Scientist: How does a binder grip a surface where aromatic rings and small, flat stretches of strand lie among charged and polar side chains? That is the problem posed by this site on a putative RNase H-like HicB family nuclease from Sphaerotilaceae.

The target is: MSFFIYPVVVDLPTDRTGWAVVVPDLPGCFAGGNSLAEAMAAARGAVIRWVVTARAEGLAVPPPSSIEALQAMPDYRGWVVRTIQVELPD

The starting nanobody, numbered sequentially rather than by an antibody scheme, is: QVQLVESGGGLVQPGGSLRLSCAASGFTFERAYMNWYRQVPGQGLEWVTSILRGGSVRYADSVKGRFTVSRDNPKSTVSLQMNSLKPEDTGVYYCMAVDFGGSFQQHWGQGTQVTVSS

This is the structural model for those sequences.
Amino acid sequence: MSFFIYPVVVDLPTDRTGWAVVVPDLPGCFAGGNSLAEAMAAARGAVIRWVVTARAEGLAVPPPSSIEALQAMPDYRGWVVRTIQVELPD
Amino acid sequence: QVQLVESGGGLVQPGGSLRLSCAASGFTFERAYMNWYRQVPGQGLEWVTSILRGGSVRYADSVKGRFTVSRDNPKSTVSLQMNSLKPEDTGVYYCMAVDFGGSFQQHWGQGTQVTVSS
Repeated sequence: MSFFIYPVVVDLPTDRTGWAVVVPDLPGCFAGGNSLAEAMAAARGAVIRWVVTARAEGLAVPPPSSIEALQAMPDYRGWVVRTIQVELPD
Repeated sequence: QVQLVESGGGLVQPGGSLRLSCAASGFTFERAYMNWYRQVPGQGLEWVTSILRGGSVRYADSVKGRFTVSRDNPKSTVSLQMNSLKPEDTGVYYCMAVDFGGSFQQHWGQGTQVTVSS
């Protein structure tokens, strides 16, 4: 088992929407919840499923980007940035 | 009940274009992330593009510059304009939605076949 720390961006809720968390290094990996904590927990699960699926398909698992690199990308400018720690099998 | 119905697939020559459409019902469309995935023969399911609830877009590197995703919230549709098509774009294209004002579960369409061949 190894621990990885992925940067994530948070799509803030409104009165009519919940929280969404996007994992930029893992294409198509995002999750949501009724609180930030719930969305972050769901995002950890989404990362694990993403990695398991990628490995089963023989695909490379992208390494985590630095927070600085992520914040420099125009697509994520002004987004709230957090990190998630995931435990992945070796 | 959530339904997603893809259309617009077909046979096209390399260098050609197609426009896919996904008609959605049963959820609050404007609050959802809308996604296109494809299943390429001999490979697993590949993420192609997402359009977020605020209209921000993301693309797989393999399609960036060639594909354009858009959404029409009043009509509850998402579209994928595919230009400069290559044989490696051949596959079944699936629409997927997650309603961030609802259940947060993924909902999938049945797919539409795209074939790029001489």

Colleague: Every structure and outcome here is a computed prediction, with nothing measured at the bench.

Scientist: Take T28I in the nanobody's CDR1, where threonine has no stable contact with the target. Does predicted binding go down?

Colleague: No, it stays about level. Isoleucine finds no lasting partner either, which probably explains the indifference. The starting sequence remains our working design.

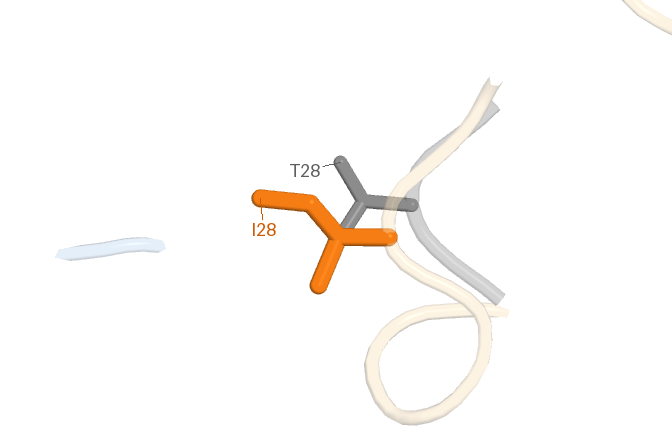
T28I is shown with the old side chain gray and the new one orange; target residues, blue in close-ups, are too distant to appear here. Only one of the repeated predictions is pictured each time, with dashes for its possible hydrogen bonds; the discussion ignores those that don't recur across predictions.

Scientist: Consider N35V, R58Q and V98L together. The binder's N35 and V98 rest against target F30, while its R58 contacts and hydrogen-bonds to target Y76. Upgrade or downgrade?

Colleague: A large predicted downgrade. The mutant cannot be placed reliably on the target, so there are no new contacts to read, and no single mutation can take the blame. None is kept.

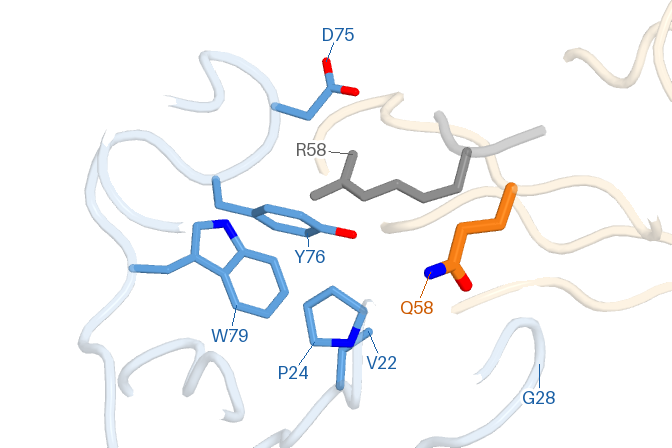
R58Q is shown with target V22, P24, G28, D75, Y76 and W79.

Scientist: Now S56I, V98A and G101A. In CDR2, S56 grazes target W79; in CDR3, V98 meets target F30 and G101 skims target R16, T17 and G18. Verdict?

Colleague: Strongly beneficial in the prediction, and all three enter the working design. I56 lies against target D75, Y76 and W79, A98 still meets F30, and A101 skims R16 and T17. The binder's R31 trades its contacts with target R16 for a salt bridge to D11, and binder Y33 and R53 replace L52 against W79. Covering aromatic surface with isoleucine plausibly helps, but this mutant alone cannot apportion credit.

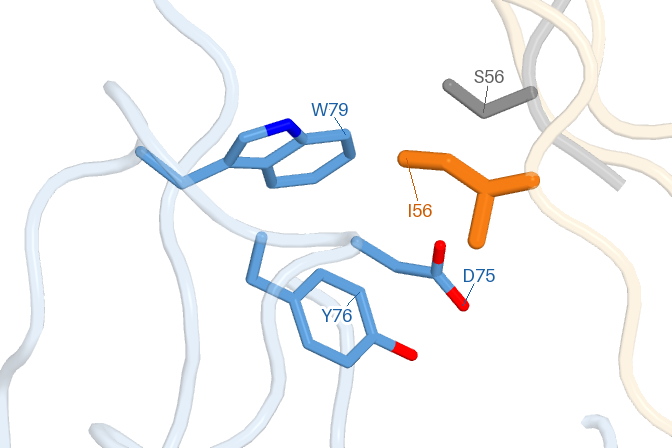
S56I is shown with target D75, Y76 and W79.

Scientist: What about S50V, R58S and F100Y? Binder S50 brushes target F30, and R58 hydrogen-bonds to target Y76. F100 sits on target A20 and G32, with a backbone hydrogen bond to G18. Is binding preserved, improved or reduced?

Colleague: Predicted binding is greatly reduced. No dependable arrangement of the complex emerges, so contacts cannot tell us which mutation is responsible. The working design stands.

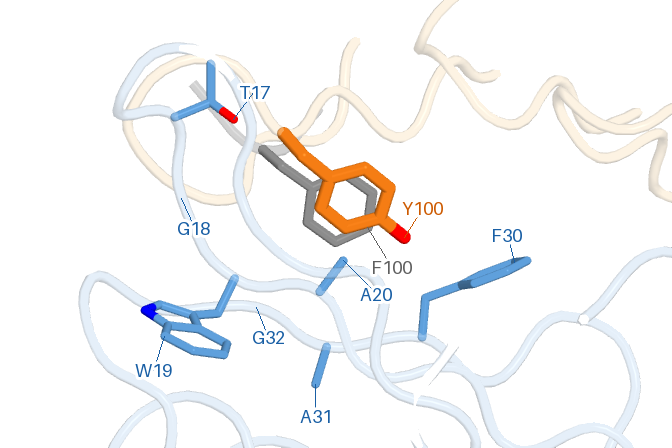
F100Y is shown with target residues including G18, A20, F30 and G32.

Scientist: In CDR3, F104 lies across target F30, A31 and G32. Does F104Y improve binding, or is it a liability?

Colleague: It improves predicted binding, and we keep it. Tyrosine covers the same residues. Its hydroxyl may suit a partly exposed position, but no new hydrogen bond appears, so the contacts leave the gain unexplained.

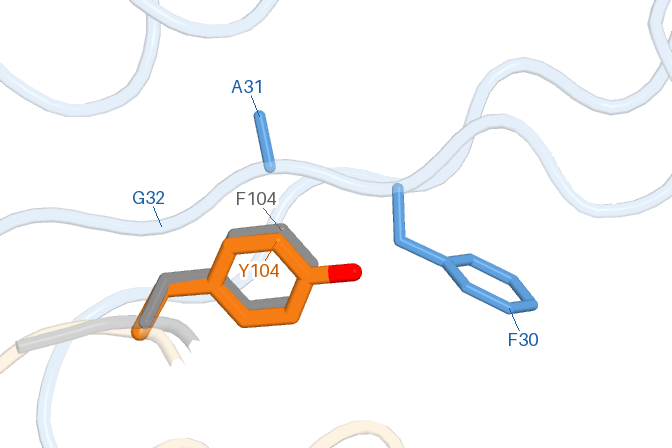
F104Y is shown with target F30, A31 and G32.

Scientist: And F100L, replacing the ring that sits on target A20 and G32? Does binding drop?

Colleague: Yes, it is predicted to drop sharply. Leucine keeps the backbone bond to target G18 and the contact with A20, but loses G32. Binder R53 gains contacts with target L12 and T17, while binder R31 loses its salt bridge and Y33 leaves target W79. A flat ring probably covers this alanine and glycine surface better than a branched chain. F100 stays.

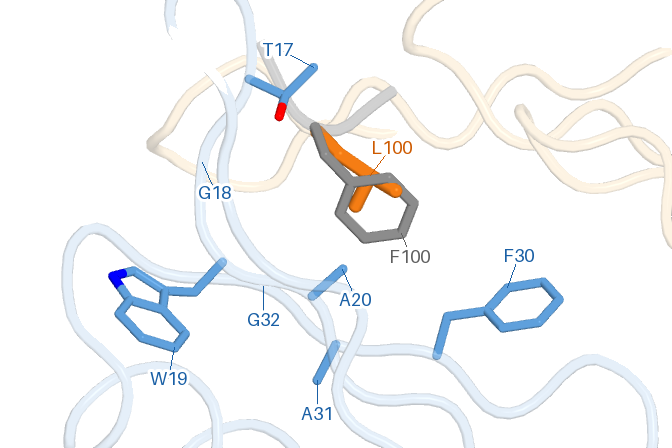
F100L is shown with target residues including G18, A20, A31 and G32.

Scientist: Take S50V alone, in CDR2. The serine only brushes target G28 and F30. Is that an upgrade or a downgrade?

Colleague: A downgrade, as modelled. Valine presses against target F30 and framework W47 reaches target G28, but binder L52 and Y104 lose F30, and Y33 loses target W79. The added bulk seems to disturb its neighbours' packing, so we retain serine.

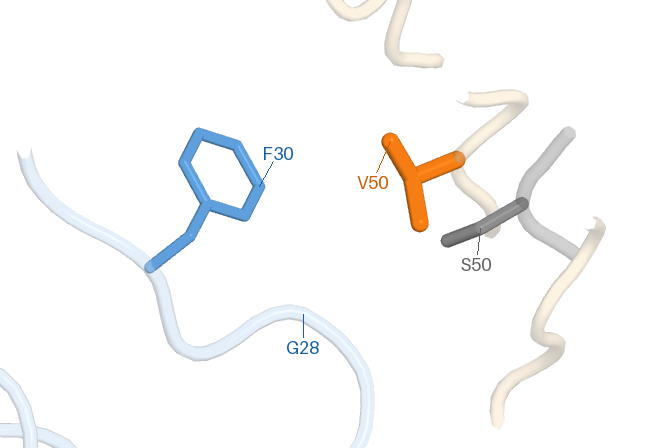
S50V is shown with target G28 and F30.

Scientist: The binder's A101 lightly touches target R16 and T17. Your verdict on A101D?

Colleague: Highly detrimental, by the prediction. Aspartate still only skims those residues and forms no salt bridge with the arginine. Meanwhile binder R31 loses its bridge to target D11, and binder Y33 and L52 lose target W79 and F30 respectively. A carboxylate may pay for shedding water here without gaining a partner. Alanine stays.

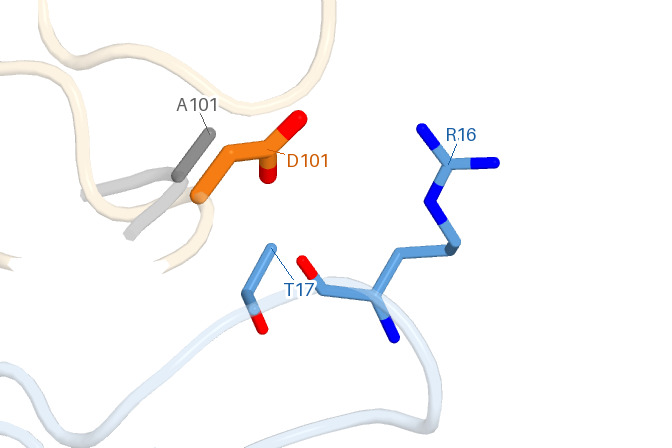
A101D is shown with target R16 and T17.

Scientist: R53 in CDR2 leans on target D11 and W79 and forms a salt bridge with D11. Is binding preserved, improved or reduced following R53L?

Colleague: Much reduced, computationally. Leucine hardly reaches D11, binder R31 loses its own bridge to that aspartate, and binder A98 comes off target F30. The positive charge probably helps organize the pairing around D11, so the working design keeps arginine.

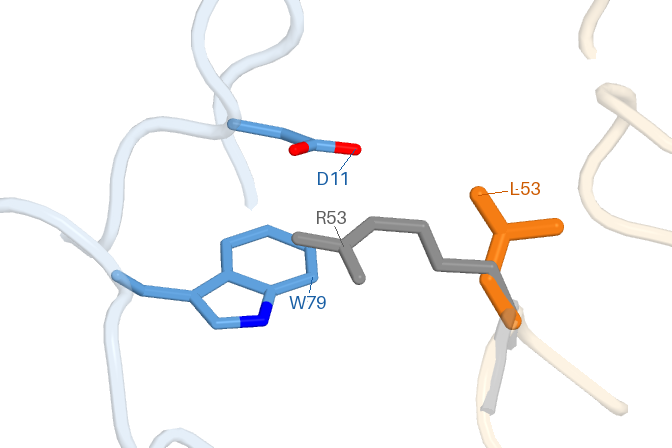
R53L is shown with target D11 and W79.

Scientist: I56S restores the original serine where isoleucine contacts target D75, Y76 and W79. Does it improve binding, or is it a liability?

Colleague: It is a serious predicted liability. Serine merely grazes D75. Binder L52 returns to W79, Y33 leaves it, and the R31 salt bridge disappears. Because A98 and A101 are still present, this isolates the value of I56, which likely comes from burying the target's aromatic patch. We keep isoleucine.

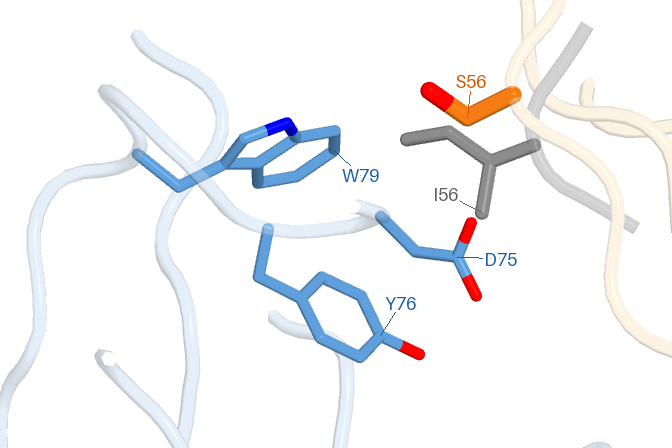
I56S is shown with target D75, Y76 and W79.

Scientist: Binder R58 hydrogen-bonds to target Y76. After R58K, does binding go down?

Colleague: No, it is expected to stay roughly level. Lysine makes a salt bridge with target D75 instead, apparently exchanging one polar interaction for another of similar worth. With no clear gain, arginine remains.

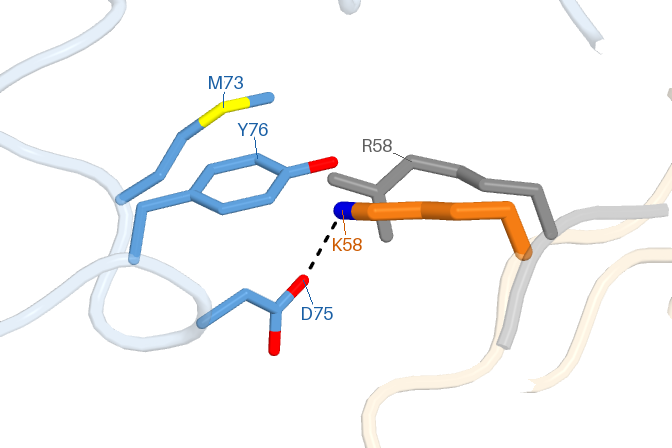
R58K is shown with target M73, D75 and Y76.

Scientist: N35 in CDR1 rests against target F30. Is N35K an upgrade or a downgrade?

Colleague: A steep downgrade in the prediction. The mutant has no trustworthy placement, so any reason is tentative, but a long, charged side chain may be hard to accommodate beside that ring. We leave it out.

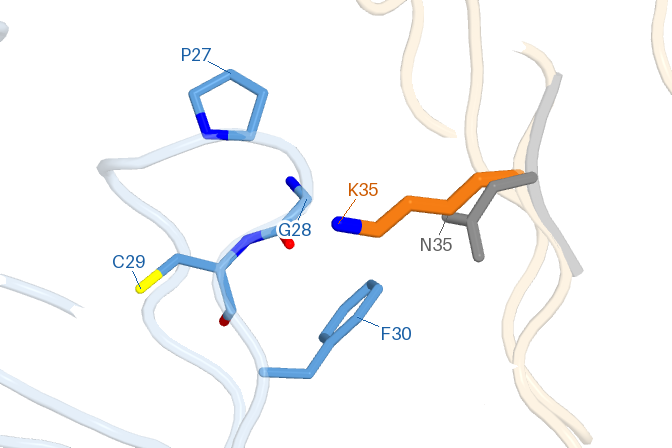
N35K, laid onto the earlier design's pose, is shown with target P27, G28, C29 and F30.

Scientist: S103 in CDR3 makes no consistent contact with the target. Verdict on S103G?

Colleague: Beneficial, as computed, and it joins the working design. Glycine lightly approaches target G32, G33 and N34, while binder F100 gains target A31 and binder T28 gains target T17. Losing the side chain, or freeing the backbone, may let the loop settle closer.

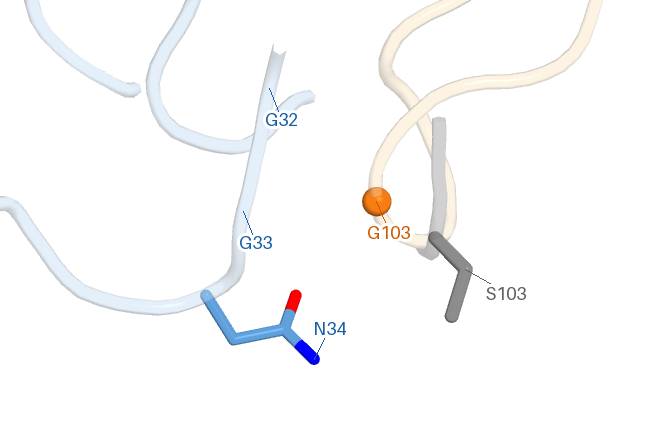
S103G is shown with target G32, G33 and N34.

Scientist: Y33 in CDR1 hydrogen-bonds to target D11 and nestles among A20, V22, F30 and W79. Following Y33W, is binding preserved, improved or reduced?

Colleague: Heavily reduced, the prediction says. Tryptophan keeps those nonpolar neighbours but loses the hydrogen bond, and binder R31 loses its bridge to D11. Packing elsewhere shows both gains and losses. Tyrosine's hydroxyl probably supplies something the larger ring cannot, so Y33 stays.

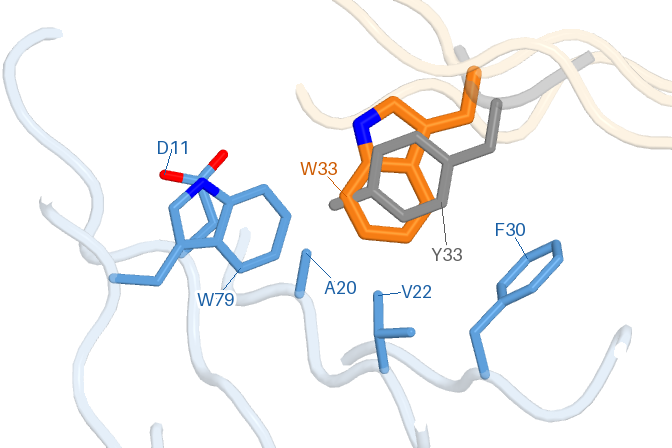
Y33W is shown with target D11, A20, V22, F30 and W79.

Scientist: Binder T28 now touches target T17. Does T28W improve binding, or is it a liability?

Colleague: Neither; it is predicted to be about neutral. Tryptophan spreads over target T14, R16 and T17, but binder R31 loses T17 and F100 loses target A31. The gains and losses may cancel, and we keep threonine.

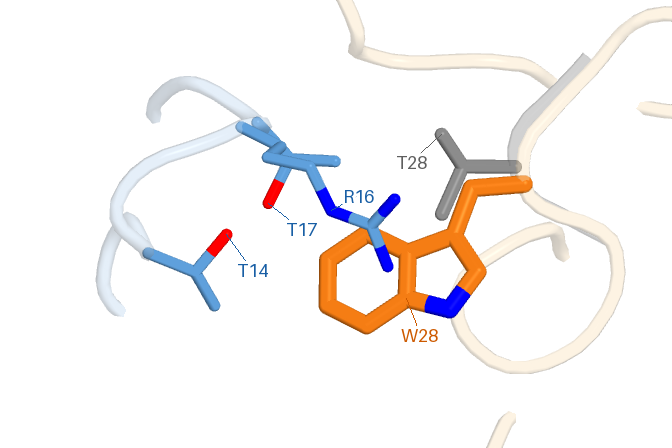
T28W is shown with target T14, R16 and T17.

Scientist: What of N35Y, replacing the binder asparagine that meets target F30? Upgrade or downgrade?

Colleague: A major downgrade, as modelled. Tyrosine still meets F30, but the nanobody shifts. Binder M96 gains F30 among other new contacts, while Y33 loses it, R31 loses its salt bridge and T28 leaves target T17. The ring seems to fit only by displacing the surrounding interface. Asparagine stays.

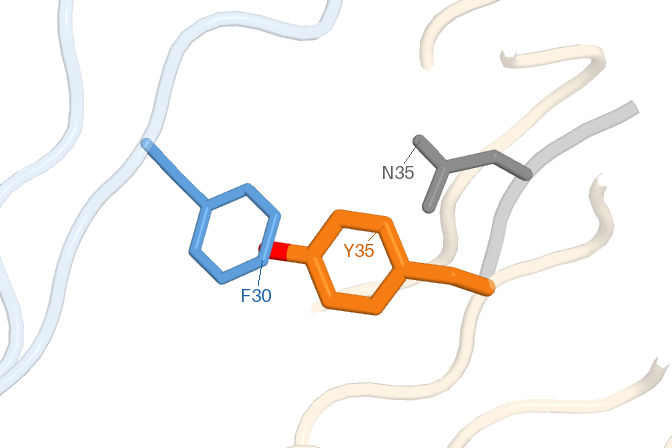
N35Y is shown with target F30.

Scientist: Which design comes out best overall?

Colleague: The one carrying S56I, V98A, G101A, S103G and F104Y, which is predicted to bind far better than the start, with a confidently modelled interface.

Its sequence is: QVQLVESGGGLVQPGGSLRLSCAASGFTFERAYMNWYRQVPGQGLEWVTSILRGGIVRYADSVKGRFTVSRDNPKSTVSLQMNSLKPEDTGVYYCMAADFAGGYQQHWGQGTQVTVSS

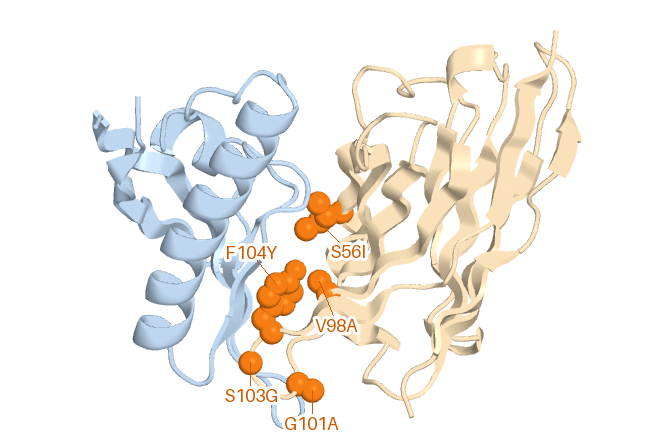
The whole final complex is shown with the target pale blue, the binder pale orange and side chains that differ from the start as orange spheres.

Scientist: So what does this target want from a binder?

Colleague: The predictions favor polar partners for target D11, surrounded by closely fitted packing. Binder R31 and R53 supply salt bridges, and Y33 adds a hydrogen bond while its ring contacts target A20, V22, F30 and W79. Many poorer mutants lose the R31 bridge, although R31 itself is never mutated.

They also favor hydrophobic I56 against target Y76 and W79, and flat rings over the strand around target A31 and G32: phenylalanine at binder position 100 and tyrosine at 104, with glycine at 103. Alanines at 98 and 101 are compatible, though their separate contributions are unknown. Position 58 accepts arginine or lysine, and 28 tolerates larger side chains without clear benefit.

The predictions disfavor lysine or tyrosine at binder position 35 and valine at 50, where small polar residues fare better beside target F30. They also argue against aspartate at 101, leucine at 53 or 100, serine at 56 and tryptophan at 33. On this surface, a new contact appears to be worth little if it dislodges those around it.